The target is a phasin domain-containing protein from Chlorogloeopsis.

Target sequence: MHKISNQSIQQSIQHSLLAQKHGDLVFTCGKSLQKHENQTIQEYGSFIEEYSQIIQQYAQESLMYSQLLIYAQNSTMIYSKAVEAHAKAAKAYGMAMRMYKQVVEMIIKGV

Starting binder: EEKEEISLKEARELLELLLQLLQSIYFIEQLVKEVYSVADPEVKETLDRVAGIIAEVIKFVKSKPIKVIIKALKGGETITPKEVFDAVKELLEE

Predicted starting complex, target first:
């Protein structure tokens, strides 16, 4: 019997919560940039906030699958879906960080 | 160069945010390793998609700046403004 251990269920919940933390961080980052006096930086902040919504959506999906594991401990498919949702959240986070990198470059150049 | 203090705040924030992404990558890789060997073919297909997504994420982020941050945080060392600036500069020039 291929059974998902209690340790693996706990880890799945922890990685889903990490994805939620990333959504919150990106949201805060985007909102902070929208207060910048430079209009181009404000626009980057708006795009970064949009990515935070995508991250939060995938983080909620990941948490949903992780919570289902509490009741269906023998489902490696549910476990793999939780991990996949987290990976998609991480991709959206990486895209937001690429935009933030552009903002940092603008600030270093003295925008 | 006169405004290095102002630039350092945003550069340090970027590096700290990239450290969070590294945590996600390590989590995901650990989870895949735990179940891959015992997974049915359908589950392995899902995990292969996860691996593909992670490869894309790695392309967005260079590892050198992350190694500098990890070394400083693990050793309890204070990262100097120059080290932060140099790490961000490397990321911007990829």
């Amino acid at each position: 019997m291929h059974k998902i251990s209690n340790q693996s269920i706990q880890q799945s919940i922890q990685h889903s919560l990490l994805a939620q933390k990333h959504g919150d961080l990106v949201f805060t980052c985007g909102k902070s940039l929208q207060k910048h006096e430079n209009q181009t930086i404000q626009e980057y902040g708006s795009f970064i906030e949009e990515y935070s919504q995508i991250i939060q959506q995938y983080a909620q999906e990941s948490l949903m699958y992780s919570q289902l594991l509490i009741y269906a401990q023998n489902s490696t498919m549910i476990y793999s879906k939780a991990v996949e949702a987290h990976a998609k959240a991480a991709k959206a986070y990486g895209m937001a960080m690429r935009m933030y990198k552009q903002v940092v470059e603008m600030i270093i150049k003295g925008v | 160069e006169e405004k290095e203090e102002i630039s350092l705040k945003e550069a340090r924030e970027l590096l700290e945010l990239l450290l969070q992404l590294l945590q996600s990558i390590y989590f995901i890789e650990q989870l895949v390793k735990e179940v891959y060997s015992v997974a049915d073919p359908e589950v392995k297909e899902t995990l292969d998609r996860v691996a593909g997504i992670i490869a894309e994420v790695i392309k967005f982020v260079k590892s050198k700046p992350i190694k500098v941050i990890i070394k400083a945080l693990k050793g309890g060392e204070t990262i100097t403004p120059k080290e932060v600036f140099d790490a961000v500069k490397e990321l911007l020039e990829e």

All structures and binding effects here are model predictions, so experiments might show something different.

Q: What does L92Y do in the binder's fourth helix?

A: The replacement is predicted to be harmful. Leu92 rests against target Lys101 and Glu105, whereas tyrosine reaches only Lys101. Binder Glu13, Leu14 and Leu17 also lose some packing around target Tyr100 and Val104, so the larger ring may unsettle the neighboring helix. The starting binder remains the working design, the one each new replacement is made in and compared with.

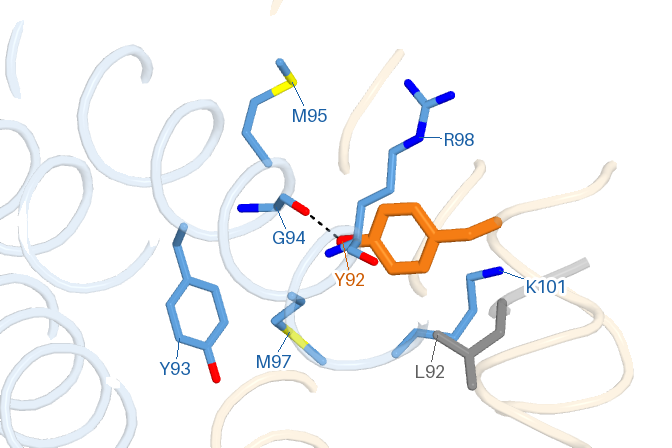
L92Y near target Met97, Arg98 and Lys101, with the old binder overlaid on the new pose, the old side chain gray, the new one orange and target residues blue. Here and below, any dashes link polar atoms that lie close in one sampled model; a bond that most other predictions lack is treated as absent in the text.

Q: How does the binder respond to L91I, one position earlier?

A: It is predicted to bind more tightly, and L91I joins the working design. Leu91 packs against target Lys101 and shares a backbone hydrogen bond with it, while isoleucine makes no consistent target contact here. Binder Gln23 does gain contact with target Leu18, but the local changes do not explain the improvement.

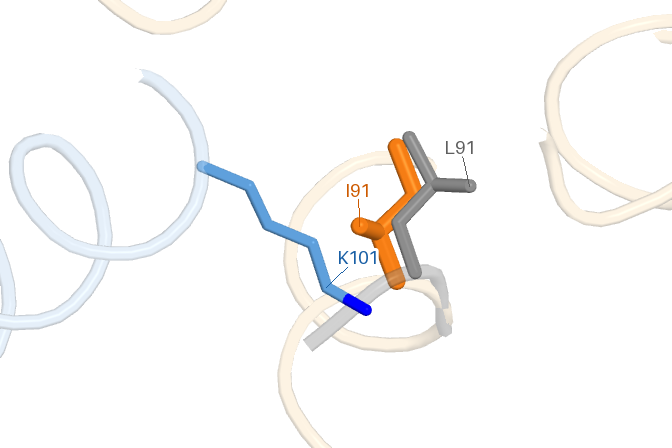
L91I beside target Lys101.

Q: What about K3R, near the start of the binder's first helix?

A: The predicted effect is neutral. Both side chains are positively charged, and neither stays in contact with the target. The working design keeps Lys3.

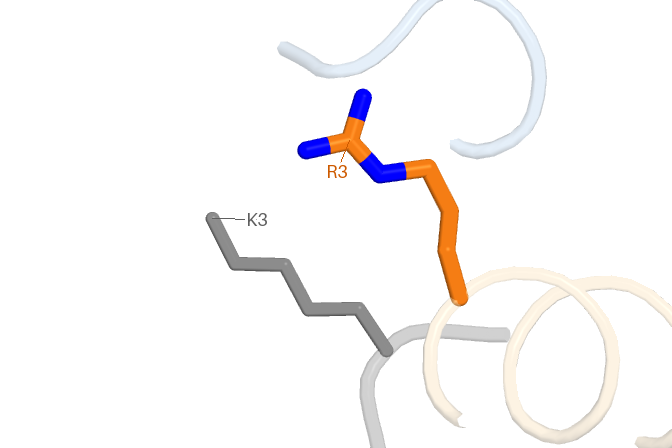
K3R, with no target residue close enough to be drawn.

Q: What happens when L14D in the first helix is paired with I53F in the second?

A: This design scores far below the working design and is dropped. Binder Leu14 normally sits against target Tyr100, Lys101 and Val104, and Ile53 against target Ala87, Lys88 and Lys91. After the replacements, no reliable binding arrangement emerges. Aspartate may put a charge in a greasy patch, or phenylalanine may crowd its site; the two effects cannot be separated.

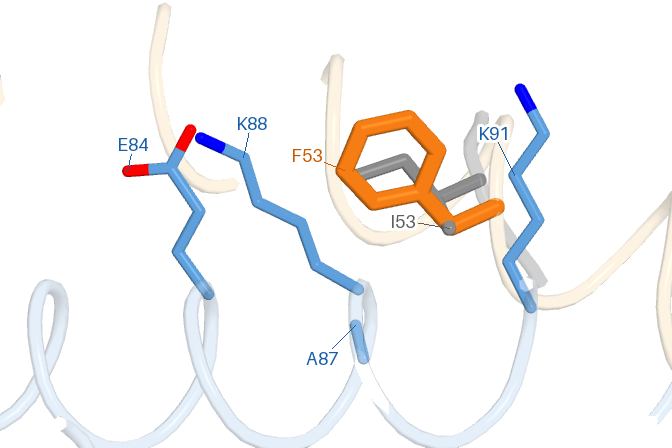
I53F with target Glu84, Ala87, Lys88 and Lys91.

Q: How do L31F and V35Y, a turn apart in the first helix, fare together?

A: The pair is predicted to bind more weakly and is not kept. Leu31 touches target His15, Tyr79 and Val83; phenylalanine trades Tyr79 for His86 and Ala87. Tyr35 adds target His15 and Val83 to valine's contact with Tyr79. However, the binder shifts, and its Glu13, Leu14 and Leu17 lose packing on target Tyr100, Lys101 and Met97, respectively. Added bulk at one end of the helix seems to cost fit at the other.

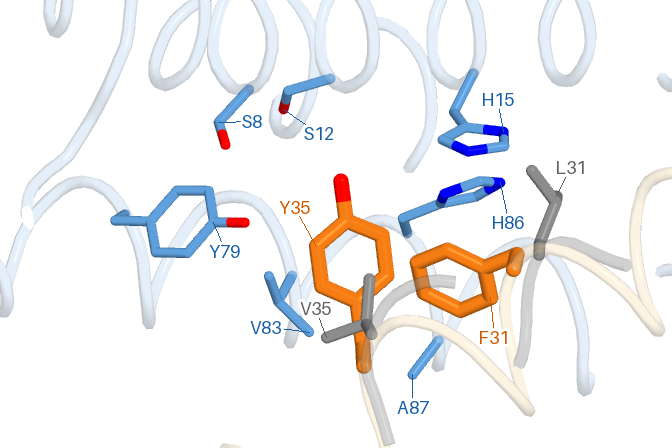
L31F and V35Y near target His15, Tyr79, Val83 and His86, with the old binder overlaid on the new pose.

Q: What comes of exchanging one ring for another with F27H in the first helix?

A: The predicted effect is strongly negative, so Phe27 stays. Phenylalanine lies against target His15 and Leu18. Histidine keeps the His15 contact and adds a hydrogen bond to it, but loses Leu18. The polar bond apparently cannot make up for the hydrophobic surface given up.

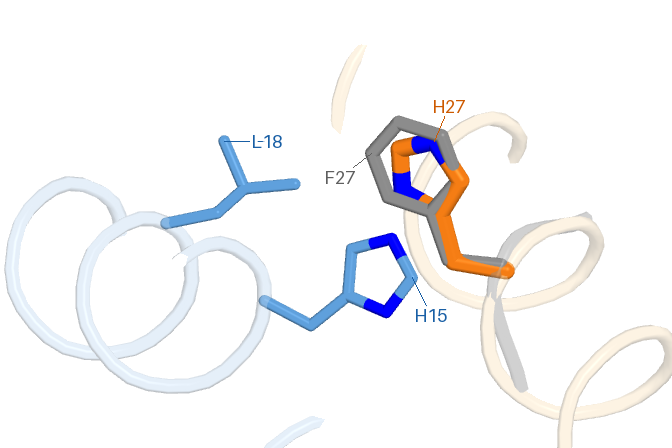
F27H with target His15 and Leu18.

Q: How does the first helix take L17I together with L31Y?

A: The combination is predicted to be very harmful and is set aside. Leu17 nestles among target Leu25, Tyr93, Met97 and Tyr100, with a backbone hydrogen bond to Tyr93. Isoleucine, which branches closer to the backbone, retains only the packing on Leu25 and Tyr93. Tyr31 gains hydrogen bonds to the backbone of target Thr76 and Ser80 but gives up His15. The thinner packing at position 17 is a plausible cause, though either replacement could be responsible.

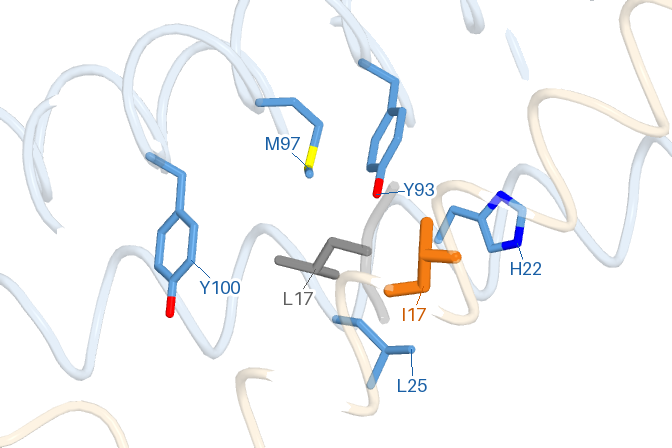
L17I among target Leu25, Tyr93, Met97 and Tyr100.

Q: What is the effect of V50Q in the second helix?

A: It scores far below the working design, which keeps Val50. Valine fits against target Val83 and Glu84, while with glutamine the binder has no dependable predicted placement. A longer, polar side chain probably suits this close fit poorly.

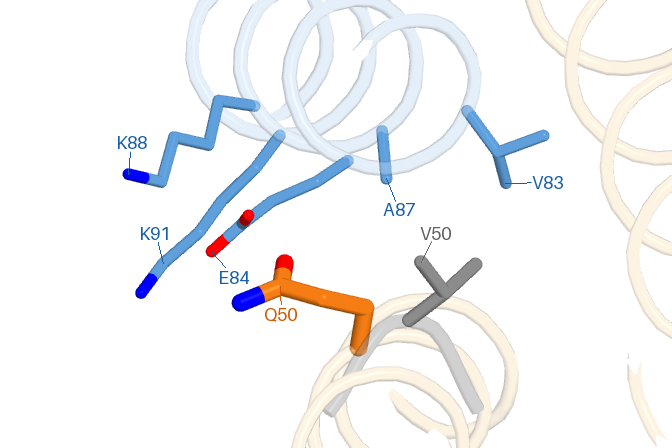
V50Q near target Val83, Glu84 and Ala87.

Q: And L17F on its own?

A: This binder is predicted to bind more weakly, so Leu17 remains. Phenylalanine keeps all of leucine's packing partners and adds target Cys29, but the backbone hydrogen bond to Tyr93 disappears. Farther away, binder Glu10, Phe27 and Leu31 lose target Ile107, Leu18 and His15, respectively. The site appears to select for leucine's shape as well as its greasiness.

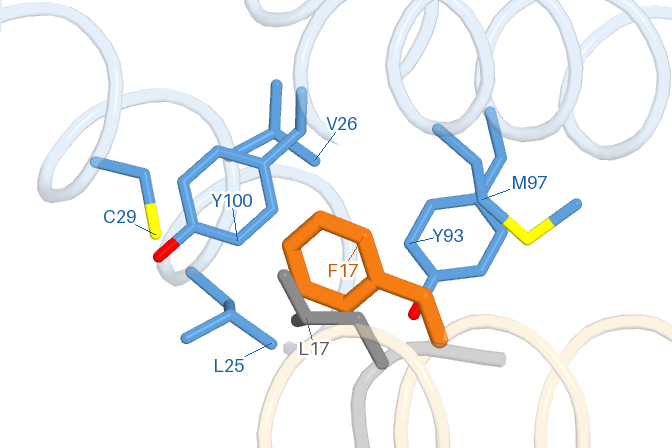
L17F among target Leu25, Cys29, Tyr93, Met97 and Tyr100.

Q: What follows from V50I, which adds a single carbon?

A: The predicted effect is sharply negative, and valine is retained. Isoleucine still touches target Val83 and Glu84, but binder Gln23, Leu31 and Leu47 come away from target Leu18, His15 and Ser80, respectively. Together with the glutamine result, this suggests there is little spare room here, whether the side chain is polar or not.

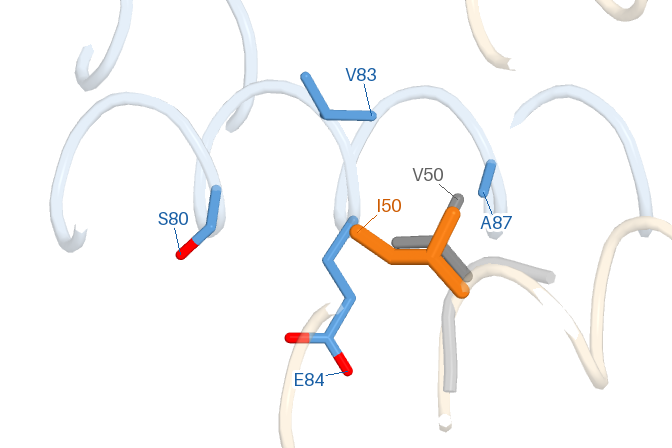
V50I near target Ser80, Val83, Glu84 and Ala87.

Q: What if E42D and R49A shorten two side chains in the second helix?

A: The design is predicted to bind far more weakly and is discarded. Glu42 only grazes target Met77, and aspartate makes no lasting contact. Arg49 forms a salt bridge with target Glu84, which alanine cannot do; the binder shifts and Ala49 ends up against target Lys91. The salt bridge may help hold the helices in register, although the paired change leaves that uncertain.

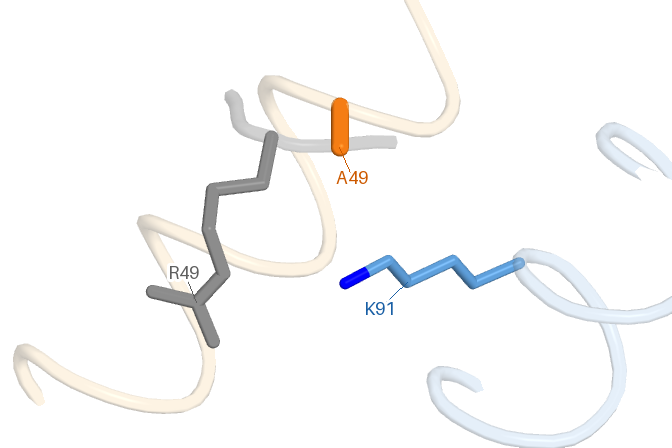
R49A beside target Lys91, with the old binder overlaid on the new pose.

Q: How does I28L, a swap between isomers in the first helix, turn out?

A: It is predicted to be harmful, so Ile28 stays. Both side chains contact target His86 and Ala87. With leucine, some contacts appear elsewhere, but binder Gln23 and Phe27 lose target Leu18, and binder Leu31 loses target His15. Isoleucine's particular shape may seat this stretch of helix better.

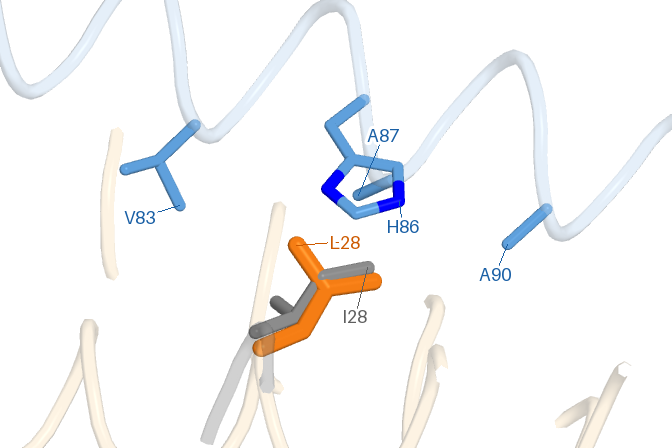
I28L near target Val83, His86, Ala87 and Ala90.

Q: What do E10I and F27I do together in the first helix?

A: The predicted effect is positive, and both enter the working design. Glu10 lies against target Tyr100 and Ile107; isoleucine keeps both and adds Val104, placing an uncharged side chain on a hydrophobic patch. Ile27 only brushes target His15 and Leu18, where phenylalanine packed. Nearby, binder Ser24 gains a hydrogen bond to target His22 and binder Ile28 reaches target Val83, though binder Glu34 loses its bond to target Ser8. Neither replacement can be credited alone.

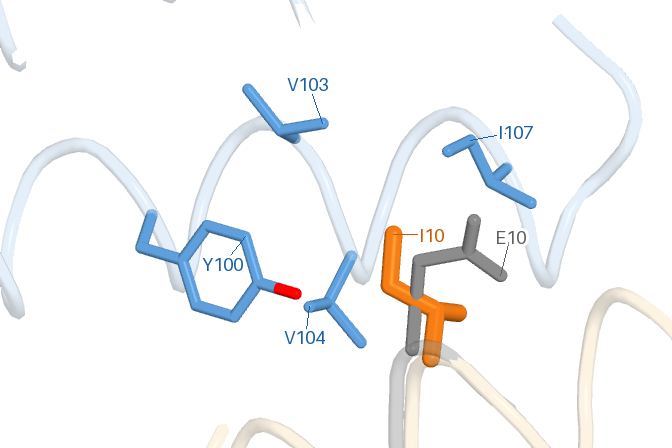
E10I with target Tyr100, Val104 and Ile107.

Q: What results from combining S7L and I28T in the same helix?

A: The pair scores below the working design and is left behind. Leu7 packs on target Ile108, which serine scarcely reached. Thr28, however, makes only glancing contact with target Val83, His86 and Ala87, where isoleucine sat firmly, and binder Gln20 and Ser24 lose hydrogen bonds to target His22. As with I28L, the loss of isoleucine's fit may be the problem, though S7L could contribute.

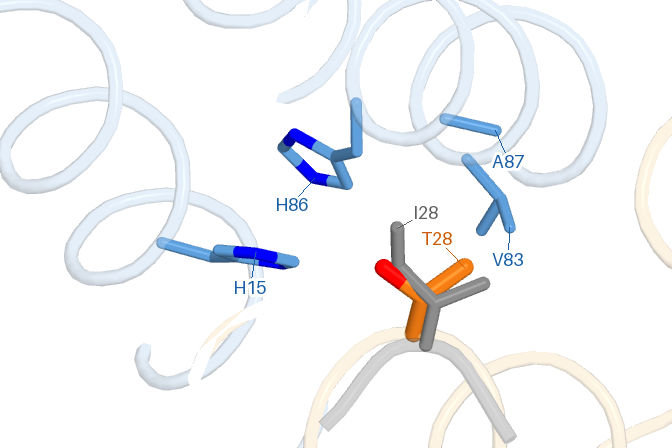
I28T near target His15, Val83, His86 and Ala87.

Q: How does K3R behave in the updated working design?

A: It is predicted to be harmless, with no clear benefit. Lysine has no stable target contact, and arginine merely skims target Ile107, Lys109 and Gly110. The position seems peripheral, and Lys3 stays.

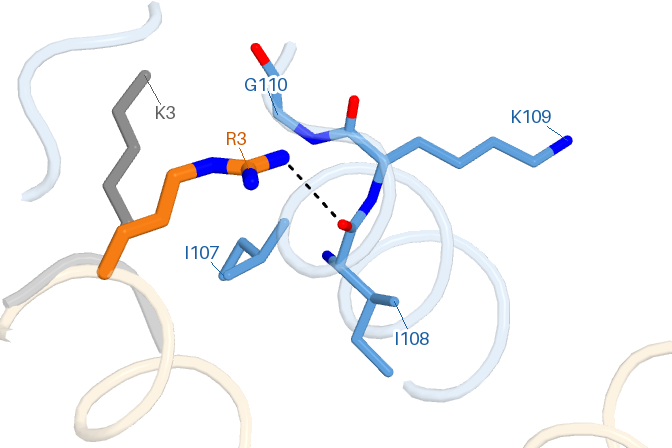
K3R near target Ile107, Lys109 and Gly110.

Q: What do R49E and I53M do in the second helix?

A: They are predicted to be very harmful together and are not adopted. Arg49 pairs with target Glu84, despite lying near the like-charged Lys81; glutamate could repel Glu84 and holds no consistent contact. Met53 keeps target Lys91 but loses isoleucine's contacts with Ala87 and Lys88. The binder shifts, breaking the hydrogen bonds from its Ser24 to target His22 and His86. Both designs lacking Arg49 move, which hints at an anchoring role, but each carries a second replacement.

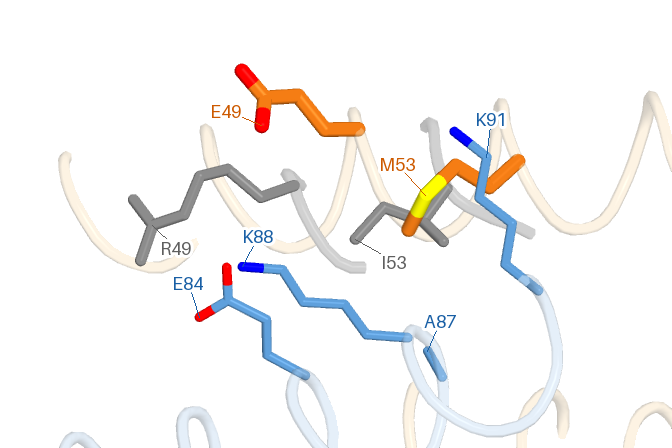
R49E and I53M near target Glu84, Ala87, Lys88 and Lys91.

The best design overall carries E10I, F27I and L91I. It scores far above the starting binder, and its interface is predicted with confidence.

Final binder: EEKEEISLKIARELLELLLQLLQSIYIIEQLVKEVYSVADPEVKETLDRVAGIIAEVIKFVKSKPIKVIIKALKGGETITPKEVFDAVKEILEE

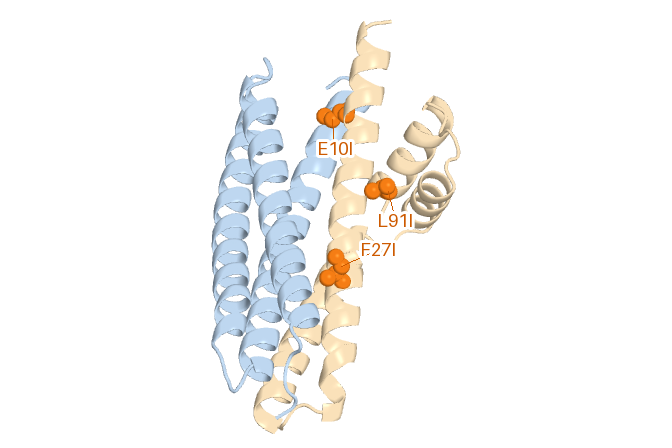
The whole final complex, with the target pale blue, the binder pale orange and side chains that differ from the start as orange spheres.

The predictions favor a binder whose first two helices lie along the target with closely fitted, mostly aliphatic side chains. In the first helix, Ile10, Leu14 and Leu17 cover the patch formed by target Tyr93, Met97, Tyr100, Val104 and Ile107, while Ile28 and Leu31 meet the stretch from target Tyr79 to Ala87. In the second, a compact Val50 fits against target Val83 and Glu84, with Ile53 beside it. In the fourth, isoleucine at 91 and leucine at 92 are preferred near target Lys101.

Polar contacts complete the modelled fit: binder Gln20 and Ser24 bond to target His22, Ser24 also to His86, and binder Arg49 and Glu56 pair with target Glu84 and Lys91. The predictions argue against aromatic rings at binder positions 17 and 92, histidine at 27, enlarging Val50 and reshaping Ile28. Less certainly, since the evidence comes from paired replacements, they also discourage a charge at 14, added bulk at 31 and 35, and removing Arg49.